Researcher: The target is an ANTAR domain-containing protein from Streptomyces, possibly just one domain of it. Its site is mostly helical, with some adjoining loop, and the binder is a nanobody.

Target sequence: MEVGQLKHALASHEVVDQAIGVIVATGHMSPGESFDVLREVSMHTNIKLRHVAELVIEWGRTGNLCADVRHELDRRLAQRRAQGAASQPA

Starting nanobody: QVQLVESGGGLVQAGGSLRLSCAASGSTSSIAIMGWYRQAPGKQRELVAVITDDGDTNYADSVEGRSTISSDNAKNTVYLQLSSLKPEDTAVYYCNAAVPGRGGSFGFIDYWGQGTQVTVSS

Structure prediction before any mutation:
């Protein structure tokens, strides 16, 4: 494995992990559920997972998230709540 | 702000049917999920059925096959049709609306109606 390829893989993993942390902290979800949400947003928006993660990190810092990504995030969360056995509201 | 008003509850004999309605007013365009929950005396509130703004539905096992949740095309009213009613369906039925949070949180804000009593006699 080339050093450049390893550095890129590590940086990509770090960005996704940071975004998972933002979702865990703000959405009170497990890390696994948070990753699934990011992946689903990426799939439905056709935005690469790393870039979705970058947007979520920026949202954590600033409170700003573009309307298309925010809408898709909200829809993924709504589907998970609708489908889950633990969908009882507070 | 969202207000929810349930209607259609009442007394019905076992084996009967009932249609519950929930009318939403206020800032209704942001509602992502609507649903019905019920609470029998001495029991915890439990899910009955939910519907998302794009039409996906889910039902509790206890009512699957005997219930249908639907929405008006205007999306301000949600219905729950219950059939083959049993005495164990006796409960207060609550309408719920979930609205995505704003700012630094991405959960939901929940709004509740005051509930409508359904009583199923044997």
């Amino acid at each position: 494995m080339e050093v450049g390829q390893l550095k890129h893989a590590l940086a990509s993993h770090e960005v996704v992990d940071q975004a998972i942390g933002v979702i865990v902290a703000t959405g009170h979800m497990s890390p696994g559920e948070s990753f699934d949400v990011l992946r689903e947003v990426s799939m439905h928006t056709n935005i690469k997972l790393r870039h979705v993660a970058e947007l979520v990190i920026e949202w954590g810092r600033t409170g700003n998230l573009c309307a298309d990504v925010r809408h898709e995030l909200d829809r993924r969360l709504a589907q998970r709540r609708a489908q889950g056995a633990a969908s009882q509201p507070a | 702000q969202v207000q929810l008003v349930e209607s259609g509850g009442g007394l019905v004999q076992a084996g009967g049917s009932l249609r519950l309605s929930c009318a939403a007013s206020g800032s209704t365009s942001s509602i992502a999920i609507m649903g019905w929950y019920r609470q029998a005396p001495g029991k915890q509130r439990e899910l009955v059925a939910v519907i998302t703004d794009d039409g996906d539905t889910n039902y509790a096992d206890s009512v699957e096959g005997r219930s249908t949740i639907s929405s008006d095309n205007a999306k301000n009213t949600v219905y729950l049709q219950l059939s083959s009613l049993k005495p164990e369906d006796t409960a207060v039925y609550y309408c719920n609306a979930a609205v995505p949070g704003r700012g630094g949180s991405f959960g939901f804000i929940d709004y509740w109606g005051q509930g409508t009593q359904v009583t199923v006699s044997s």

Modeller: All structures and outcomes here are computed, not measured. Numbering is sequential along each chain, not an antibody scheme. Each round changes the nanobody and is compared with the reference, the best design so far.

Researcher: If Gly104Leu is the only difference, does binding remain the same?

Modeller: Yes, roughly, by prediction. In CDR3, Gly104 grazes the target's Thr26 and Trp59, whereas leucine rests against Trp59 and Gly60. The binder's Asp53 also gains a salt bridge to the target's Arg75. Neither brings a clear benefit, so the reference stands.

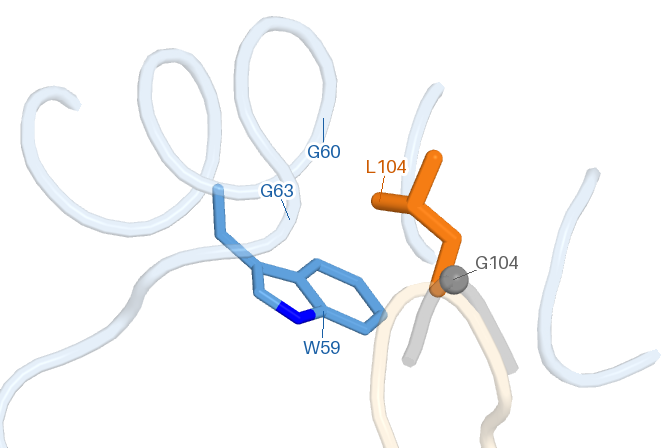
Gly104Leu beside the target's Trp59, Gly60 and Gly63, with the old side chain gray, the new one orange and target residues blue. Throughout, dashed lines are the polar contacts of just the one model drawn; the discussion ignores those that don't recur across predictions.

Researcher: Before I order Asp110His, does it hurt binding?

Modeller: Yes, predicted binding suffers badly. Asp110 in CDR3 forms a salt bridge with the target's Arg81 and lies against Pro89. With histidine, no reliable pose emerges, plausibly because the negative charge facing Arg81 is gone. Aspartate stays.

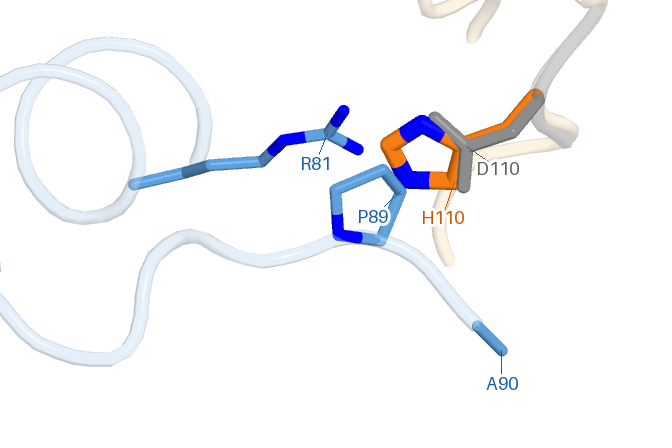
Asp110His laid onto the earlier pose, with the target's Arg81, Pro89 and Ala90.

Researcher: Is Gly101Trp likely to hurt the interaction?

Modeller: Yes, the prediction is worse. The backbone hydrogen bond to the target's Arg70 survives, but the binder's Gly103 loses its bond to the target's Trp59, and its Phe106 leaves the target's Ile23. Tryptophan may unsettle CDR3, and it is dropped.

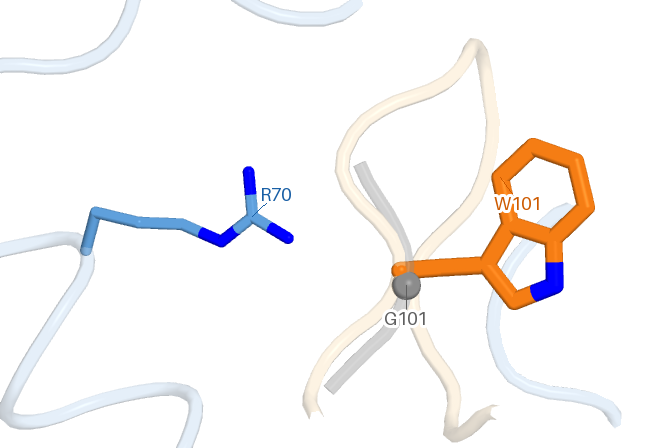
Gly101Trp with the target's Arg70.

Researcher: With Ala32Leu alone, is binding unchanged?

Modeller: No, it is predicted to increase. Alanine in CDR1 only brushes the target's Ala78, while leucine packs against both Asp74 and Ala78, probably covering more of the helix. The binder's Asp53 also pairs with the target's Arg75. This becomes the reference.

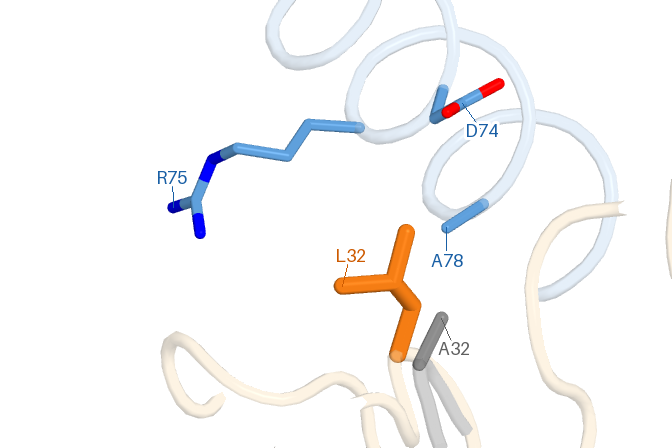
Ala32Leu with the target's Asp74, Arg75 and Ala78.

Researcher: Would ordering Asp54Ile cost me binding?

Modeller: No, it is essentially neutral in the model. Isoleucine in CDR2 still leans on the target's Arg75 but gives up aspartate's salt bridge to it and hydrogen bond to Gln79. Those polar links seem dispensable here. The reference is unchanged.

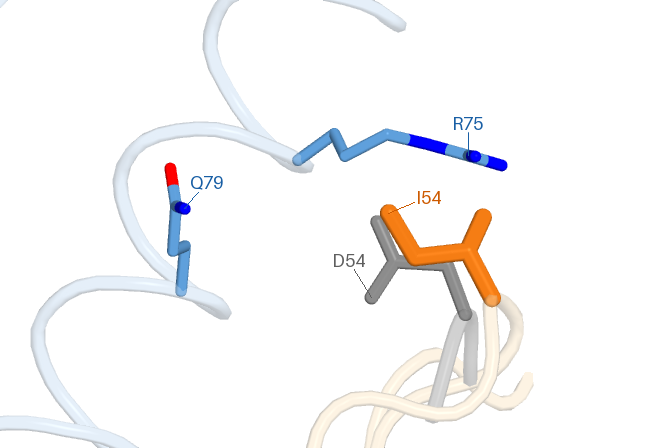
Asp54Ile with the target's Arg75 and Gln79.

Researcher: Is Leu32Ala/Ser105Arg/Ile109Glu likely to weaken the interaction?

Modeller: Yes, weaker binding is expected. Ala32 surrenders leucine's packing on the target's Asp74 and Ala78. In CDR3, Arg105 loses serine's backbone bond to the target's Arg70, position 109 makes no lasting contact either way, and Phe106 leaves the target's Leu73. Undoing Leu32 probably contributes, but the effects cannot be separated. None is kept.

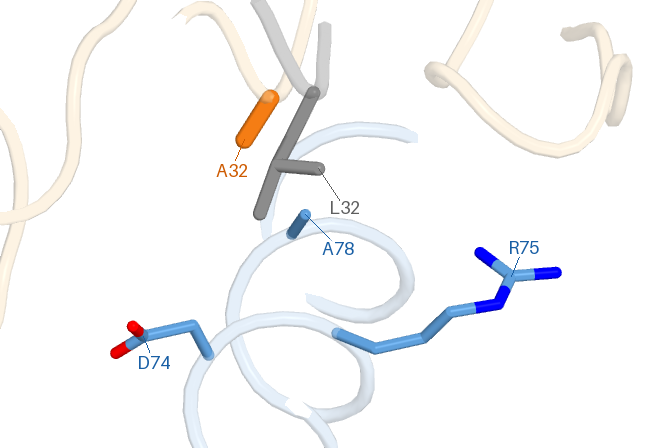
Leu32Ala with the target's Asp74, Arg75 and Ala78.

Researcher: Does binding stay the same with just Pro100Ile?

Modeller: No, predicted binding falls sharply. Pro100 sits against the target's Asp74, and isoleucine keeps that contact and adds Leu77, so contacts don't explain the loss. Proline's ring may hold CDR3 in a useful shape. It stays.

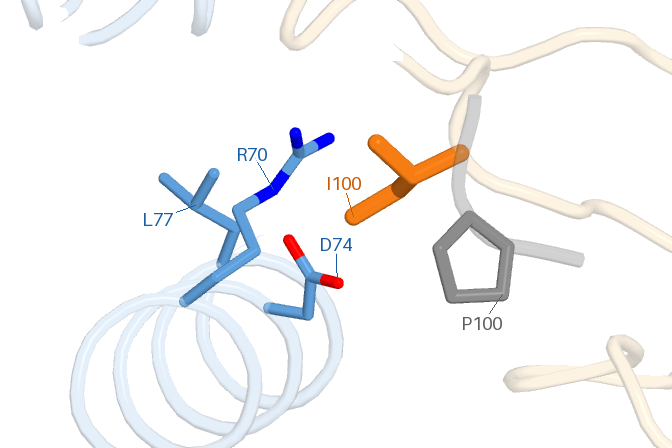
Pro100Ile with the target's Arg70, Asp74 and Leu77.

Researcher: Before Asp56Thr goes on the order sheet, does it hurt?

Modeller: No, the prediction hardly moves. Aspartate in CDR2 hydrogen-bonds to the target's Gln79, while threonine merely skims Gln79 and Gln83. That bond apparently adds little, perhaps because water can replace it. The reference holds.

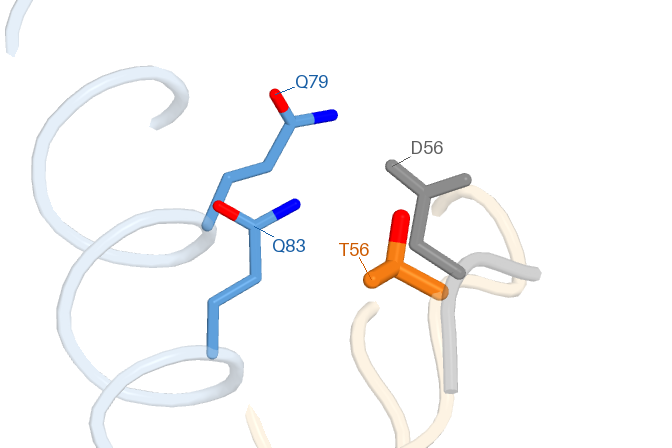
Asp56Thr with the target's Gln79 and Gln83.

Researcher: Should I expect Gly101Trp/Gly107Met/Phe108Val to harm the interaction?

Modeller: Yes, the prediction is worse, and the pose shifts. Trp101 loses the bond to the target's Arg70, Met107 grazes His28 instead of Leu77, and Val108 trades phenylalanine's packing on Leu77 and Ala78 for Arg81. The binder's Ile33 and Thr52 gain contacts around the target's Gln79, but its Asn58 and Asn96 lose hydrogen bonds to the target's Ala82 and Arg81. Tryptophan was unfavorable alone, so the other replacements' share is unclear. All are dropped.

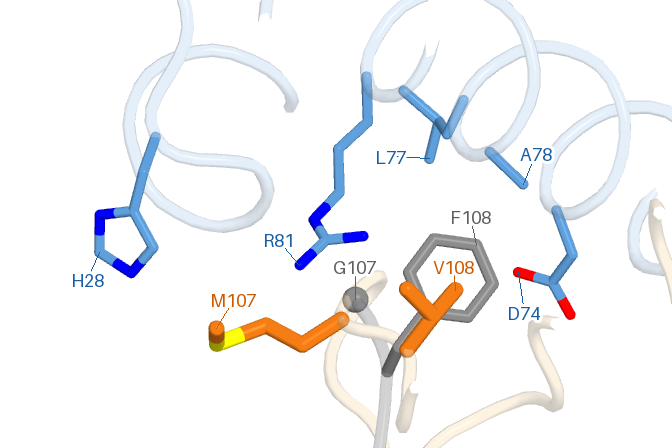
Phe108Val/Gly107Met with the target's His28, Leu77, Ala78 and Arg81.

Researcher: If only Gly101Arg differs, does binding remain the same?

Modeller: No, computed binding improves. Arginine keeps the backbone bond to the target's Arg70, while the binder's Asp110 and Trp112 slip off the target's Pro89. These contacts don't explain the gain, though it suggests that size alone was not tryptophan's problem. This is the new reference.

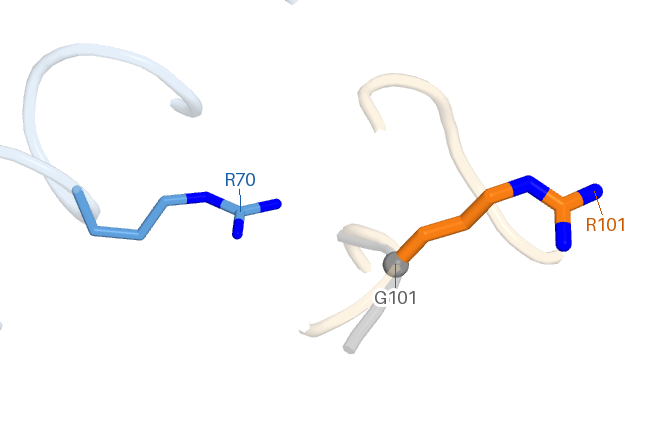
Gly101Arg with the target's Arg70.

Researcher: Before I order Asp53Gly/Gly104Lys/Phe106Leu, does it hurt binding?

Modeller: No, it is predicted to help greatly. Gly53 gives up the salt bridge to the target's Arg75. Lys104, where glycine made only glancing contact, lies against the target's Gly60 and Gly63 and hydrogen-bonds to Gly60's backbone. Leu106 keeps phenylalanine's contacts with the target's Ile23, Thr26, Gly27, Trp59, Leu73 and Leu77, adding a backbone-to-backbone bond with Thr26.

Elsewhere, the binder's Arg45, Asn58 and Asp110 gain contacts with the target's Ala90, Ala82 and Pro89, respectively, while its Leu32, Leu47 and Asn58 lose those with Ala78, Ala85 and Gln83. CDR3 may sit more snugly, but no single replacement can take the credit. All three enter the reference.

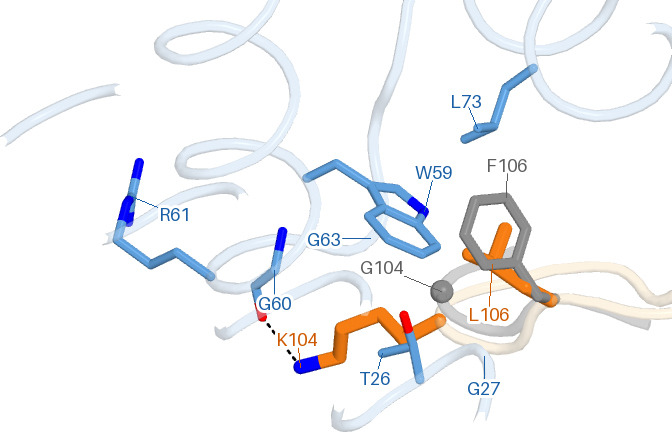
Phe106Leu/Gly104Lys with the target's Thr26, Gly27, Trp59, Gly60, Gly63 and Leu73.

Researcher: Is Ser105Thr/Phe108Tyr/Asp110Glu likely to hurt?

Modeller: Yes, the prediction is far worse, with no trustworthy pose. In the reference, these positions supply a backbone bond to the target's Arg70, packing on Leu77 and Ala78, and the Arg81 salt bridge. Each replacement is conservative but larger, so the fit may be tight, though the culprit is unknown. None is kept.

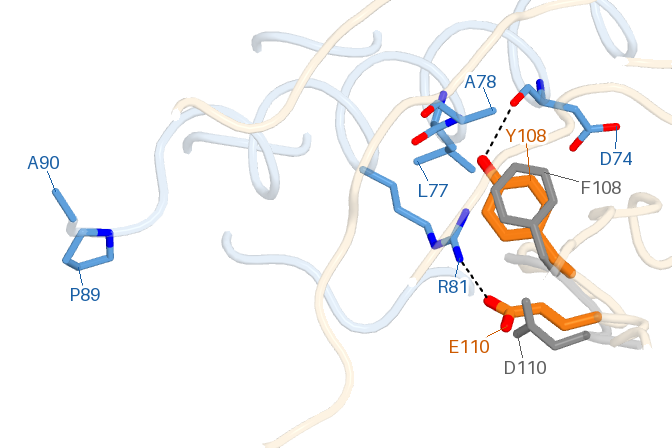
Phe108Tyr/Asp110Glu with the target's Leu77, Ala78, Arg81 and Pro89.

Researcher: Does Asn58Tyr/Leu106His/Asp110Tyr leave binding as it is?

Modeller: No, predicted binding drops steeply, again without a dependable pose. Tyr58 replaces an asparagine bonded to the backbone of the target's Ala82, His106 brings polarity to a largely hydrophobic patch, and Tyr110 removes the charge facing the target's Arg81. Any could be responsible. The reference stands.

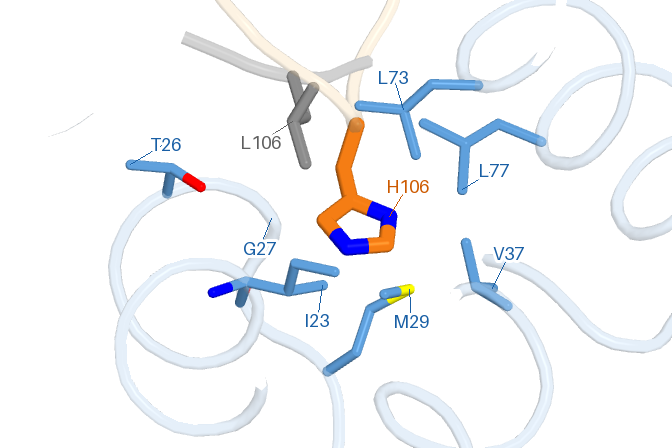
Leu106His laid onto the earlier pose, with the target's Ile23, Thr26, Gly27, Leu73 and Leu77.

Researcher: If I order Leu106Pro, does binding suffer?

Modeller: Yes, severely, according to the model. Proline still touches the target's Thr26, Gly27 and Trp59, but loses Ile23, Leu73, Leu77 and the backbone bond to Thr26. It has no backbone NH to donate and is probably too short to fill the patch. Leucine stays.

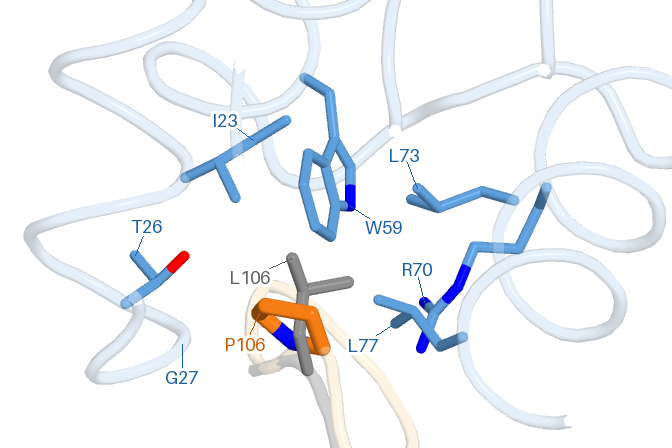
Leu106Pro with the target's Ile23, Thr26, Trp59, Leu73 and Leu77.

Researcher: Is Val50Trp likely to damage the interaction?

Modeller: Yes, a large loss is predicted. Valine in CDR2 rests on the target's Ala82, and tryptophan reaches Gln79 too. However, the binder's framework Tyr37 and Arg45 lose the target's Pro89 and Ala90, and its Asp54 loses a salt bridge to the target's Arg76. The bulky ring may wedge the surfaces apart. Valine stays.

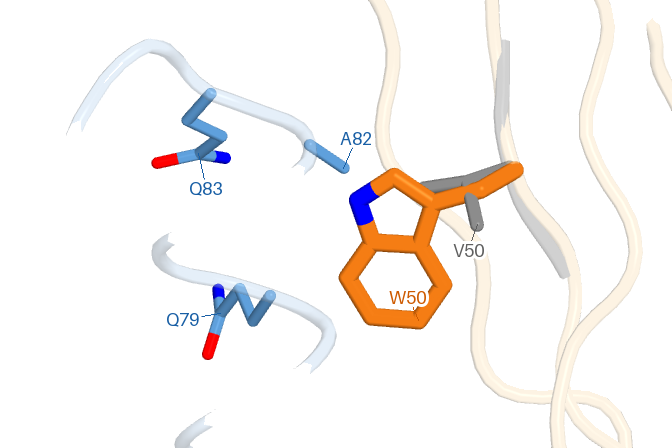
Val50Trp, with the old binder laid onto the new pose, beside the target's Gln79, Ala82 and Gln83.

Researcher: With Ile33Val alone, does binding remain the same?

Modeller: Yes, about the same is expected. The shorter CDR1 side chain keeps the target's Ala78 but loses Arg81, which the binder's Phe108 now touches, perhaps compensating. Isoleucine is retained.

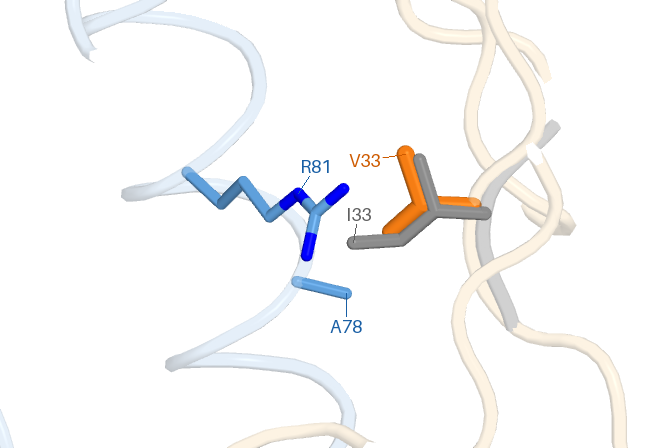
Ile33Val with the target's Ala78 and Arg81.

Researcher: Which design comes out best overall?

Modeller: The one carrying Ala32Leu/Asp53Gly/Gly101Arg/Gly104Lys/Phe106Leu. It is predicted to bind far better than the start, with a confidently modelled interface.

Final nanobody: QVQLVESGGGLVQAGGSLRLSCAASGSTSSILIMGWYRQAPGKQRELVAVITGDGDTNYADSVEGRSTISSDNAKNTVYLQLSSLKPEDTAVYYCNAAVPRRGKSLGFIDYWGQGTQVTVSS

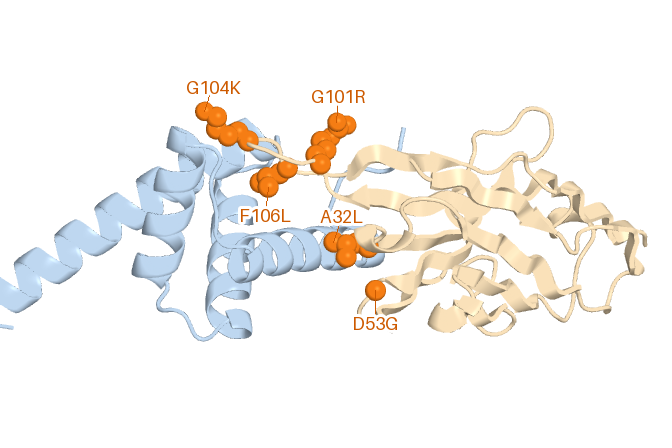
The whole final complex, target pale blue and binder pale orange, with side chains that differ from the start as orange spheres.

Researcher: What does this target want from a binder?

Modeller: The predictions favor an interface led by CDR3. Binder position 106 suits a hydrophobic side chain, leucine or phenylalanine, long enough to reach the target's Ile23, Leu73 and Leu77. Asp110 supplies negative charge opposite the target's Arg81, Phe108 covers the target's Leu77 and Ala78, and Pro100 probably shapes the loop, whose backbone bonds to the target's Thr26, Trp59 and Arg70.

They also favor leucine at binder position 32, arginine at 101 and compact valine at 50. Lys104 and Leu106 are supported as a package with Gly53. The binder's Asp54 and Asp56 tolerate the replacements tried, and valine serves at 33. The predictions argue against tryptophan at 50 or 101, isoleucine at 100, proline at 106 and losing aspartate at 110.